Biochemist: The target is a DUF3052 domain-containing protein from Rhodothermales, possibly just one domain of it: MSRALWQKLGYKPGTVAVADEAPERYRSLLAGLPGGVTFGTLDDRPTLVHHFTTEAAGLDARLAVFADAIARNGAIWVSWPKKGSGVASTVTGDVVRGAAFPLGLVDVKVCAVDDTWTATKLVIRKELR

The starting design is a 94-residue minibinder: MDPEALAILRAIREFREAGYPDLDALARVIMPLFRRLVDRLDDDGWEELVEGISDELDLWEDEGNEETEDFAAELRARMRAERDRRRAERAARQ

In silico complex, binder last:
Amino acid sequence: MSRALWQKLGYKPGTVAVADEAPERYRSLLAGLPGGVTFGTLDDRPTLVHHFTTEAAGLDARLAVFADAIARNGAIWVSWPKKGSGVASTVTGDVVRGAAFPLGLVDVKVCAVDDTWTATKLVIRKELR
Amino acid sequence: MDPEALAILRAIREFREAGYPDLDALARVIMPLFRRLVDRLDDDGWEELVEGISDELDLWEDEGNEETEDFAAELRARMRAERDRRRAERAARQ
């Protein structure tokens, strides 16, 4: 019944992805990932960026870089640690939204990556695509 | 999970099974439940609820509803506004 993590994150054949500061086990979390997905850099005009962070400072600057780099219909996922995980973080969902909104990004869904990391999906507002 | 949170998720599932009535109809069911719950939600609880809602709405998208993303964004905005209003009211009473 439930989707695999890669499905929830929107990976599909043809996805060009950047995993930015991802934990070492990130690729194992994507078990079952279909063929045709490329992991590259921001220069590849990615359709999916997944950024992991524990620090609110500078998040707006990082999101600006990602927004300029992604395909117009692409997504930026931002992950931060759950407070109950025991991993220190200044990032919350409200912090992510606050950094994203002035850049023309909107948050549209939330997904758990694992027991430590939650994630929110940011997309460029429709009128700017 | 909190009983009101489970009721919210159930309402979304029932709306999907009934043919995707509009946002205002769903909000009339969900927002009273959310108001009874909201003061008990910390940041983790809020994100868990939104994750559950996202999981239910993914099924709308799987069934071909092309407006799911807009619907999800608007529903989340209404719930966040209520949460923020309640938090401001509690802070003002202290």

Where do they meet?

Structural biologist: Binder helices 3 and 4 lie against the target's Val106 to Ala112 stretch, mostly strand. Around it are the target's basic Arg3, Lys8, Lys83, Lys126 and Arg129, and a helix bearing Asp94 and Arg97. The structures, and every verdict on binding, are computed rather than measured. Each variant is compared with its parent, the best design so far.

Biochemist: What does Glu51Arg do, in helix 3?

Structural biologist: Predicted binding is reduced. Arginine rests on target Val110, Cys111 and Ala112 as glutamate did, but binder Asp44 loses its hydrogen bonds to the target backbone. A positive charge may suit this basic neighborhood poorly.

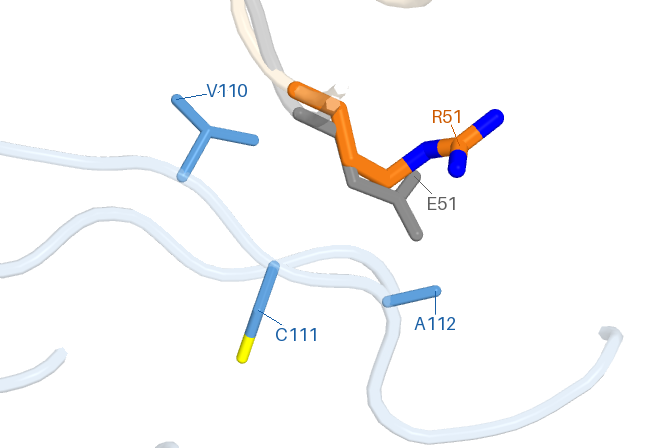
Glu51Arg beside target Val110, Cys111 and Ala112, with the old side chain gray, the new one orange and target residues blue. These views use one predicted model apiece and draw its polar contacts as dashes; a bond that most other predictions lack is treated as absent in the text.

Biochemist: And Glu51Gln?

Structural biologist: It also reduces predicted binding. Glutamine keeps target Val110 but lets go of Cys111 and Ala112. Both replacements remove the negative charge, which may be what matters, so Glu51 stays.

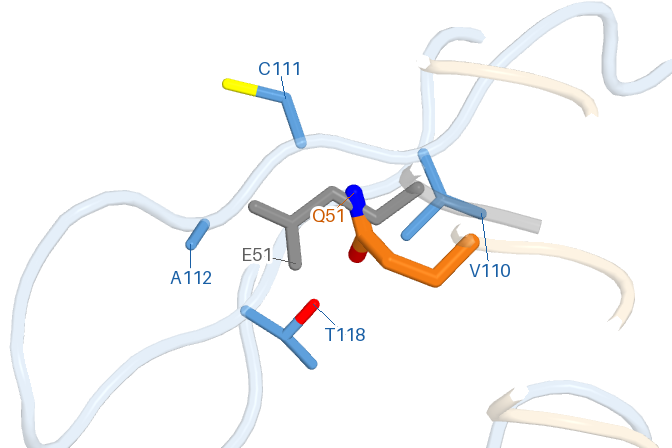
Glu51Gln with target Val110, Cys111, Ala112 and Thr118.

Biochemist: What about Ser54Ala, a turn further along?

Structural biologist: Predicted binding is greatly reduced, and the binder can no longer be placed reliably. Serine lay against target Lys109 and hydrogen-bonded to the Val110 backbone. Alanine lacks the hydroxyl that probably anchors the helix there.

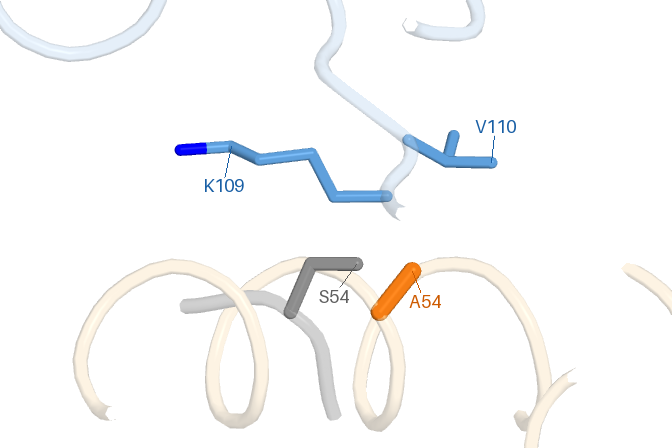
Ser54Ala, laid onto the parent's pose, with target Lys109 and Val110.

Biochemist: How does Arg80Tyr fare, in helix 4?

Structural biologist: Predicted binding is greatly improved. Arginine formed salt bridges with target Asp94 and Asp107, but held its positive charge close to target Arg97. Tyrosine gives up the bridges and still lies against Arg97, plausibly replacing repulsion with a favorable ring contact. Binder Ala72 also comes to touch target Val108. This becomes the parent.

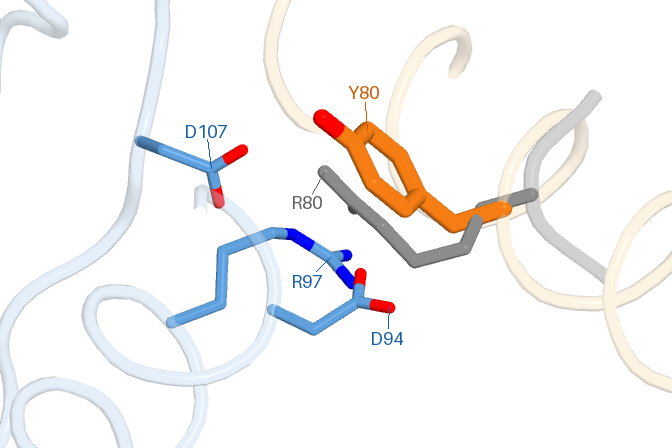
Arg80Tyr with target Asp94, Arg97 and Asp107.

Biochemist: What happens with Tyr80Glu?

Structural biologist: There is a large reduction in predicted binding. Glutamate pairs with target Arg97 but sits near the like-charged Asp94, and binder Ala72 and Arg76 come off target Val108. This mixed patch seems to offer either charge a repulsive neighbor.

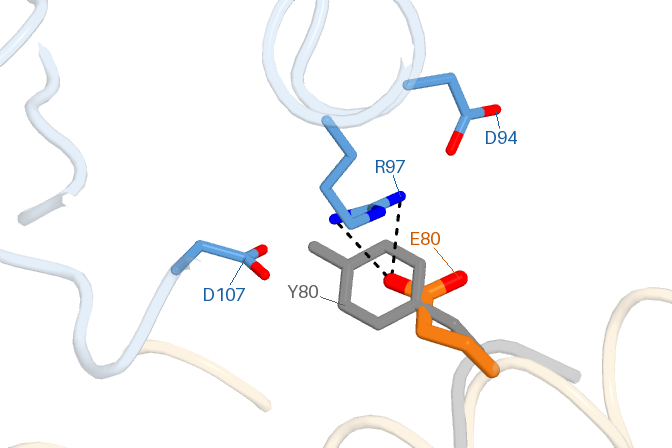
Tyr80Glu with target Asp94, Arg97 and Asp107.

Biochemist: And Tyr80His?

Structural biologist: Predicted binding is again much reduced. Histidine touches target Arg97 just as tyrosine does, so the contacts don't explain it. Perhaps the smaller, more polar ring covers the arginine less well.

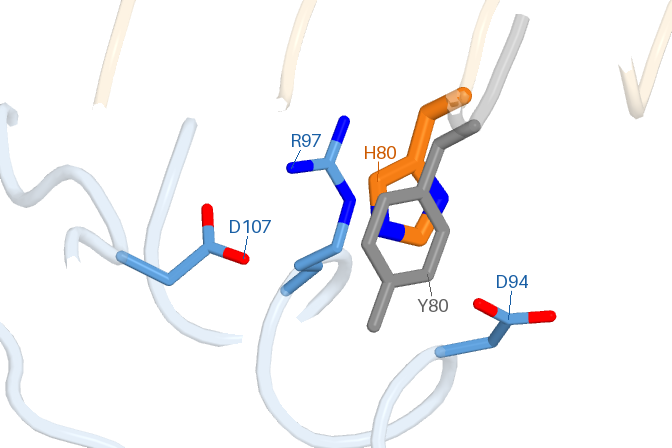
Tyr80His with target Asp94, Arg97 and Asp107.

Biochemist: Back in helix 3, what does Asp55Phe do?

Structural biologist: It leaves predicted binding essentially unchanged. In this parent the aspartate only grazes target Lys8, and phenylalanine finds no lasting partner, so little seems at stake. The change isn't kept.

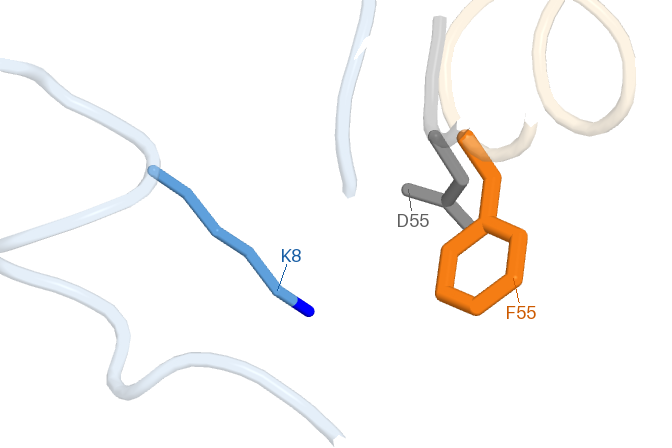
Asp55Phe with target Lys8.

Biochemist: What about Glu69Arg, in helix 4?

Structural biologist: Predicted binding is sharply reduced. Glutamate lay against target Val108 and Val123 and formed salt bridges with Lys121 and Arg129. Arginine holds none of these, presumably because the basic partners now repel it.

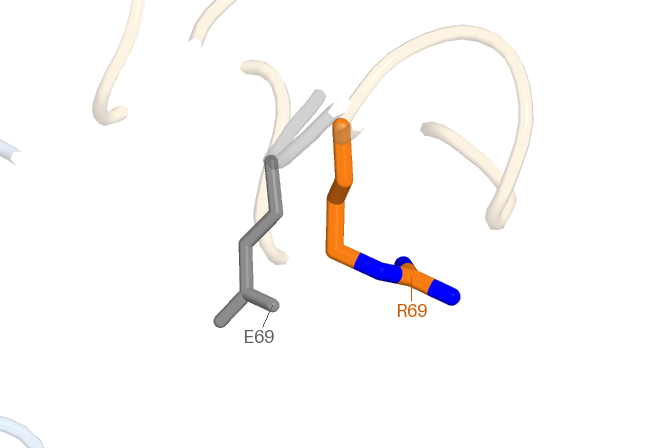
Glu69Arg, with the old binder laid onto the new pose and no target residue near enough to draw.

Biochemist: How does Tyr80Gly do?

Structural biologist: It reduces predicted binding. Without the ring, the position scarcely reaches target Arg97, which fits tyrosine supplying useful surface. The contacts don't show why glycine costs less than histidine.

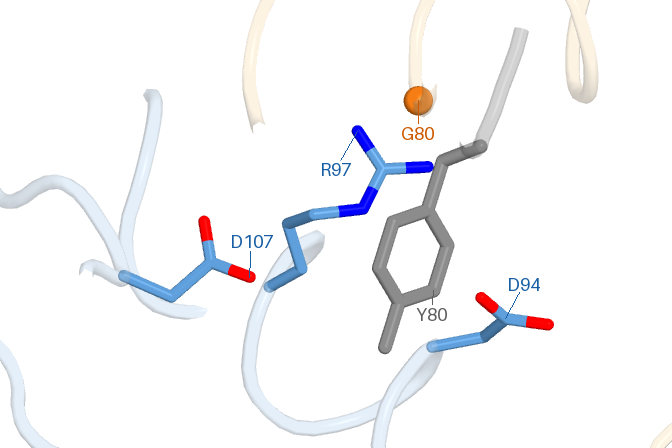
Tyr80Gly with target Asp94, Arg97 and Asp107.

Biochemist: And Glu69Lys?

Structural biologist: Predicted binding is greatly reduced. Lysine loses the glutamate's contacts, and the binder shifts on the target. Both positive replacements thus suggest that target Lys121 and Arg129 want an acid opposite them.

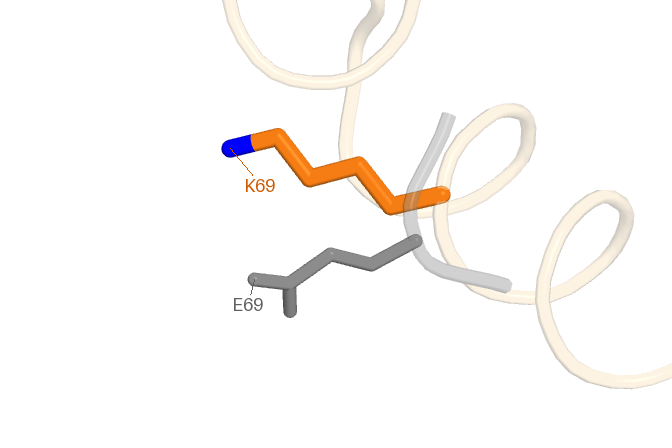
Glu69Lys, with the old binder laid onto the new pose and no target residue near enough to draw.

Biochemist: What comes of Ala72Ile, also in helix 4?

Structural biologist: A large reduction in predicted binding. Alanine sat against target Val108, yet the bigger isoleucine hardly meets it, and binder Glu69 loses target Lys121 and Val123. The branched side chain may keep the helix from seating closely.

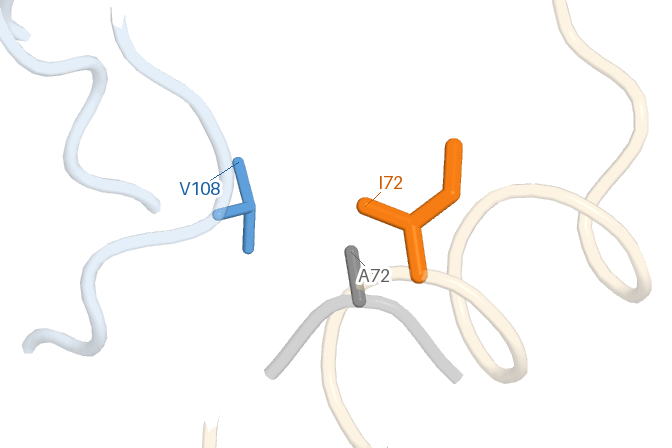
Ala72Ile with target Val108.

Biochemist: And Asn65Phe, in the loop between the two helices?

Structural biologist: Predicted binding is improved. Neither residue touches the target consistently, and binder Glu69 even loses its bridge to target Lys121, so the contacts leave the gain unexplained. An effect on the loop's shape is conceivable. The new parent carries Asn65Phe/Arg80Tyr.

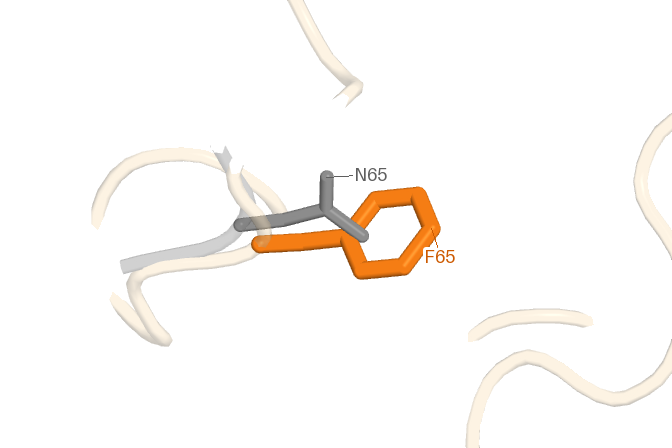
Asn65Phe, with no target residue near enough to draw.

Biochemist: What does Ala72Glu do?

Structural biologist: Predicted binding is reduced. Alanine only brushes target Val108 in this parent, whereas glutamate presses on Val108 and Lys109, without forming a salt bridge. Binder Glu69 trades target Arg129 for Lys121. As with isoleucine, there may be too little room.

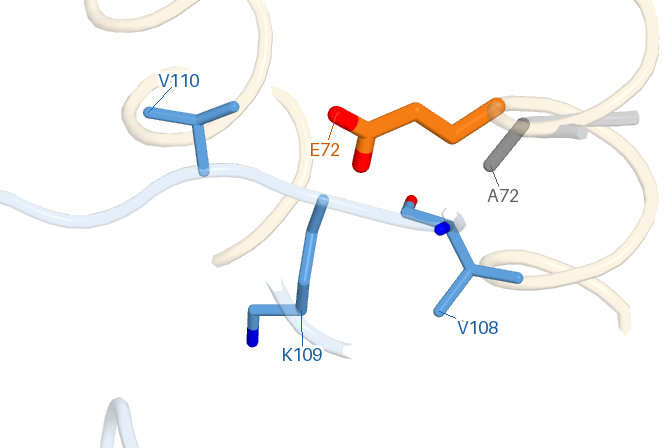
Ala72Glu with target Val108, Lys109 and Val110.

Biochemist: One turn on, what about Arg76Phe?

Structural biologist: Predicted binding is about the same. Arginine lay along target Asp107 and Val108 and bridged to Asp107, but was close to the like-charged Arg97. Phenylalanine covers Asp107, Val108 and Lys109, so added packing and relief from repulsion may offset the lost bridge. The parent keeps arginine.

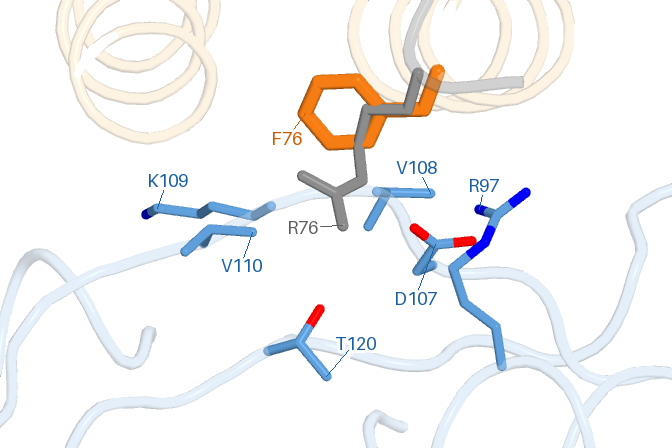
Arg76Phe with target Arg97, Asp107, Val108 and Lys109.

Biochemist: And Arg76Lys?

Structural biologist: That reduces predicted binding. Lysine retains the bridge to target Asp107 but loses the packing against Asp107 and Val108. Taken with phenylalanine, this suggests a broad, flat side chain matters more here than charge.

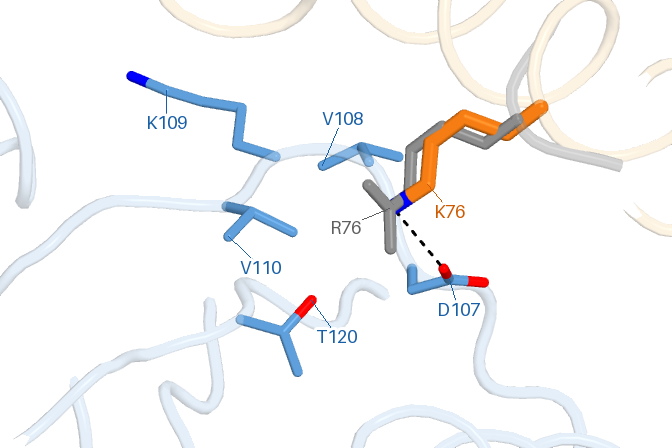
Arg76Lys with target Asp107, Val108 and Lys109.

Biochemist: How does Asp58Glu fare, in helix 3?

Structural biologist: Predicted binding is effectively unchanged. Glutamate preserves the aspartate's salt bridges to target Arg3 and Lys109 and also reaches Lys8. Bridges to flexible side chains often add little, and either acid appears to serve. Asp58 remains.

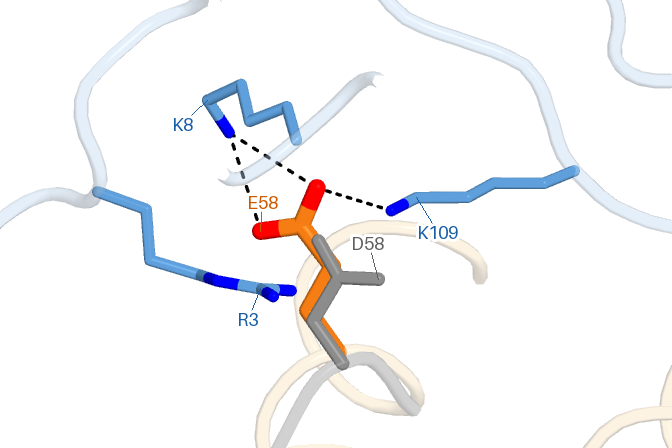
Asp58Glu with target Arg3, Lys8 and Lys109.

Biochemist: What about Ser54Val?

Structural biologist: Predicted binding is greatly reduced. Valine still touches target Val110, but loses the hydrogen bond to its backbone and the contact with Lys109. Like alanine, it points to the hydroxyl as the important feature.

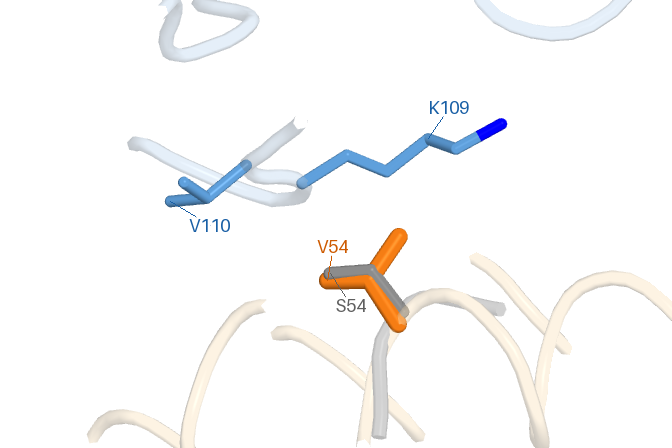
Ser54Val with target Lys109 and Val110.

Biochemist: Which design comes out best overall?

Structural biologist: Asn65Phe/Arg80Tyr, with a confidently modelled interface and predicted binding greatly improved over the start: MDPEALAILRAIREFREAGYPDLDALARVIMPLFRRLVDRLDDDGWEELVEGISDELDLWEDEGFEETEDFAAELRARMYAERDRRRAERAARQ

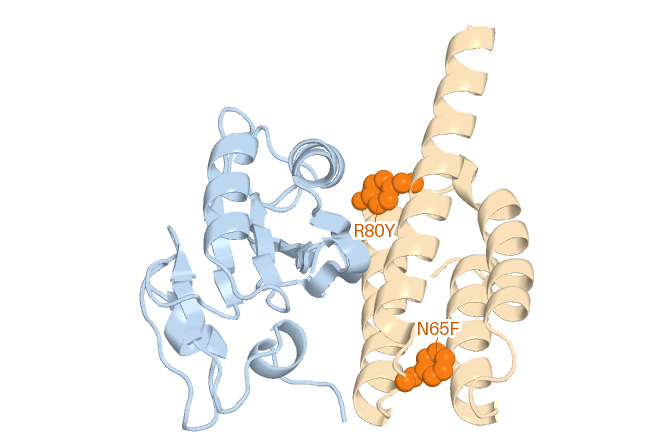
The final complex, with the target pale blue, the binder pale orange and the changed side chains, Phe65 and Tyr80, as orange spheres.

Biochemist: So what does this target want from a binder?

Structural biologist: The predictions favor serine at binder position 54, bonded to the target's Val110 backbone, glutamate at 69, facing target Arg129, and tyrosine at 80, against target Arg97. Along the target strand they prefer a small residue at 72 and a broad one, arginine or phenylalanine, at 76. They also favor glutamate at 51, accept either acid at 58, tolerate phenylalanine at 55 and, for unclear reasons, prefer phenylalanine to asparagine at 65.

They argue against losing the hydroxyl at 54 or the acid at 51, and against positive charge at 69, bulk at 72 and lysine at 76. At 80, they disfavor histidine, glycine and either charge, even one that makes a salt bridge.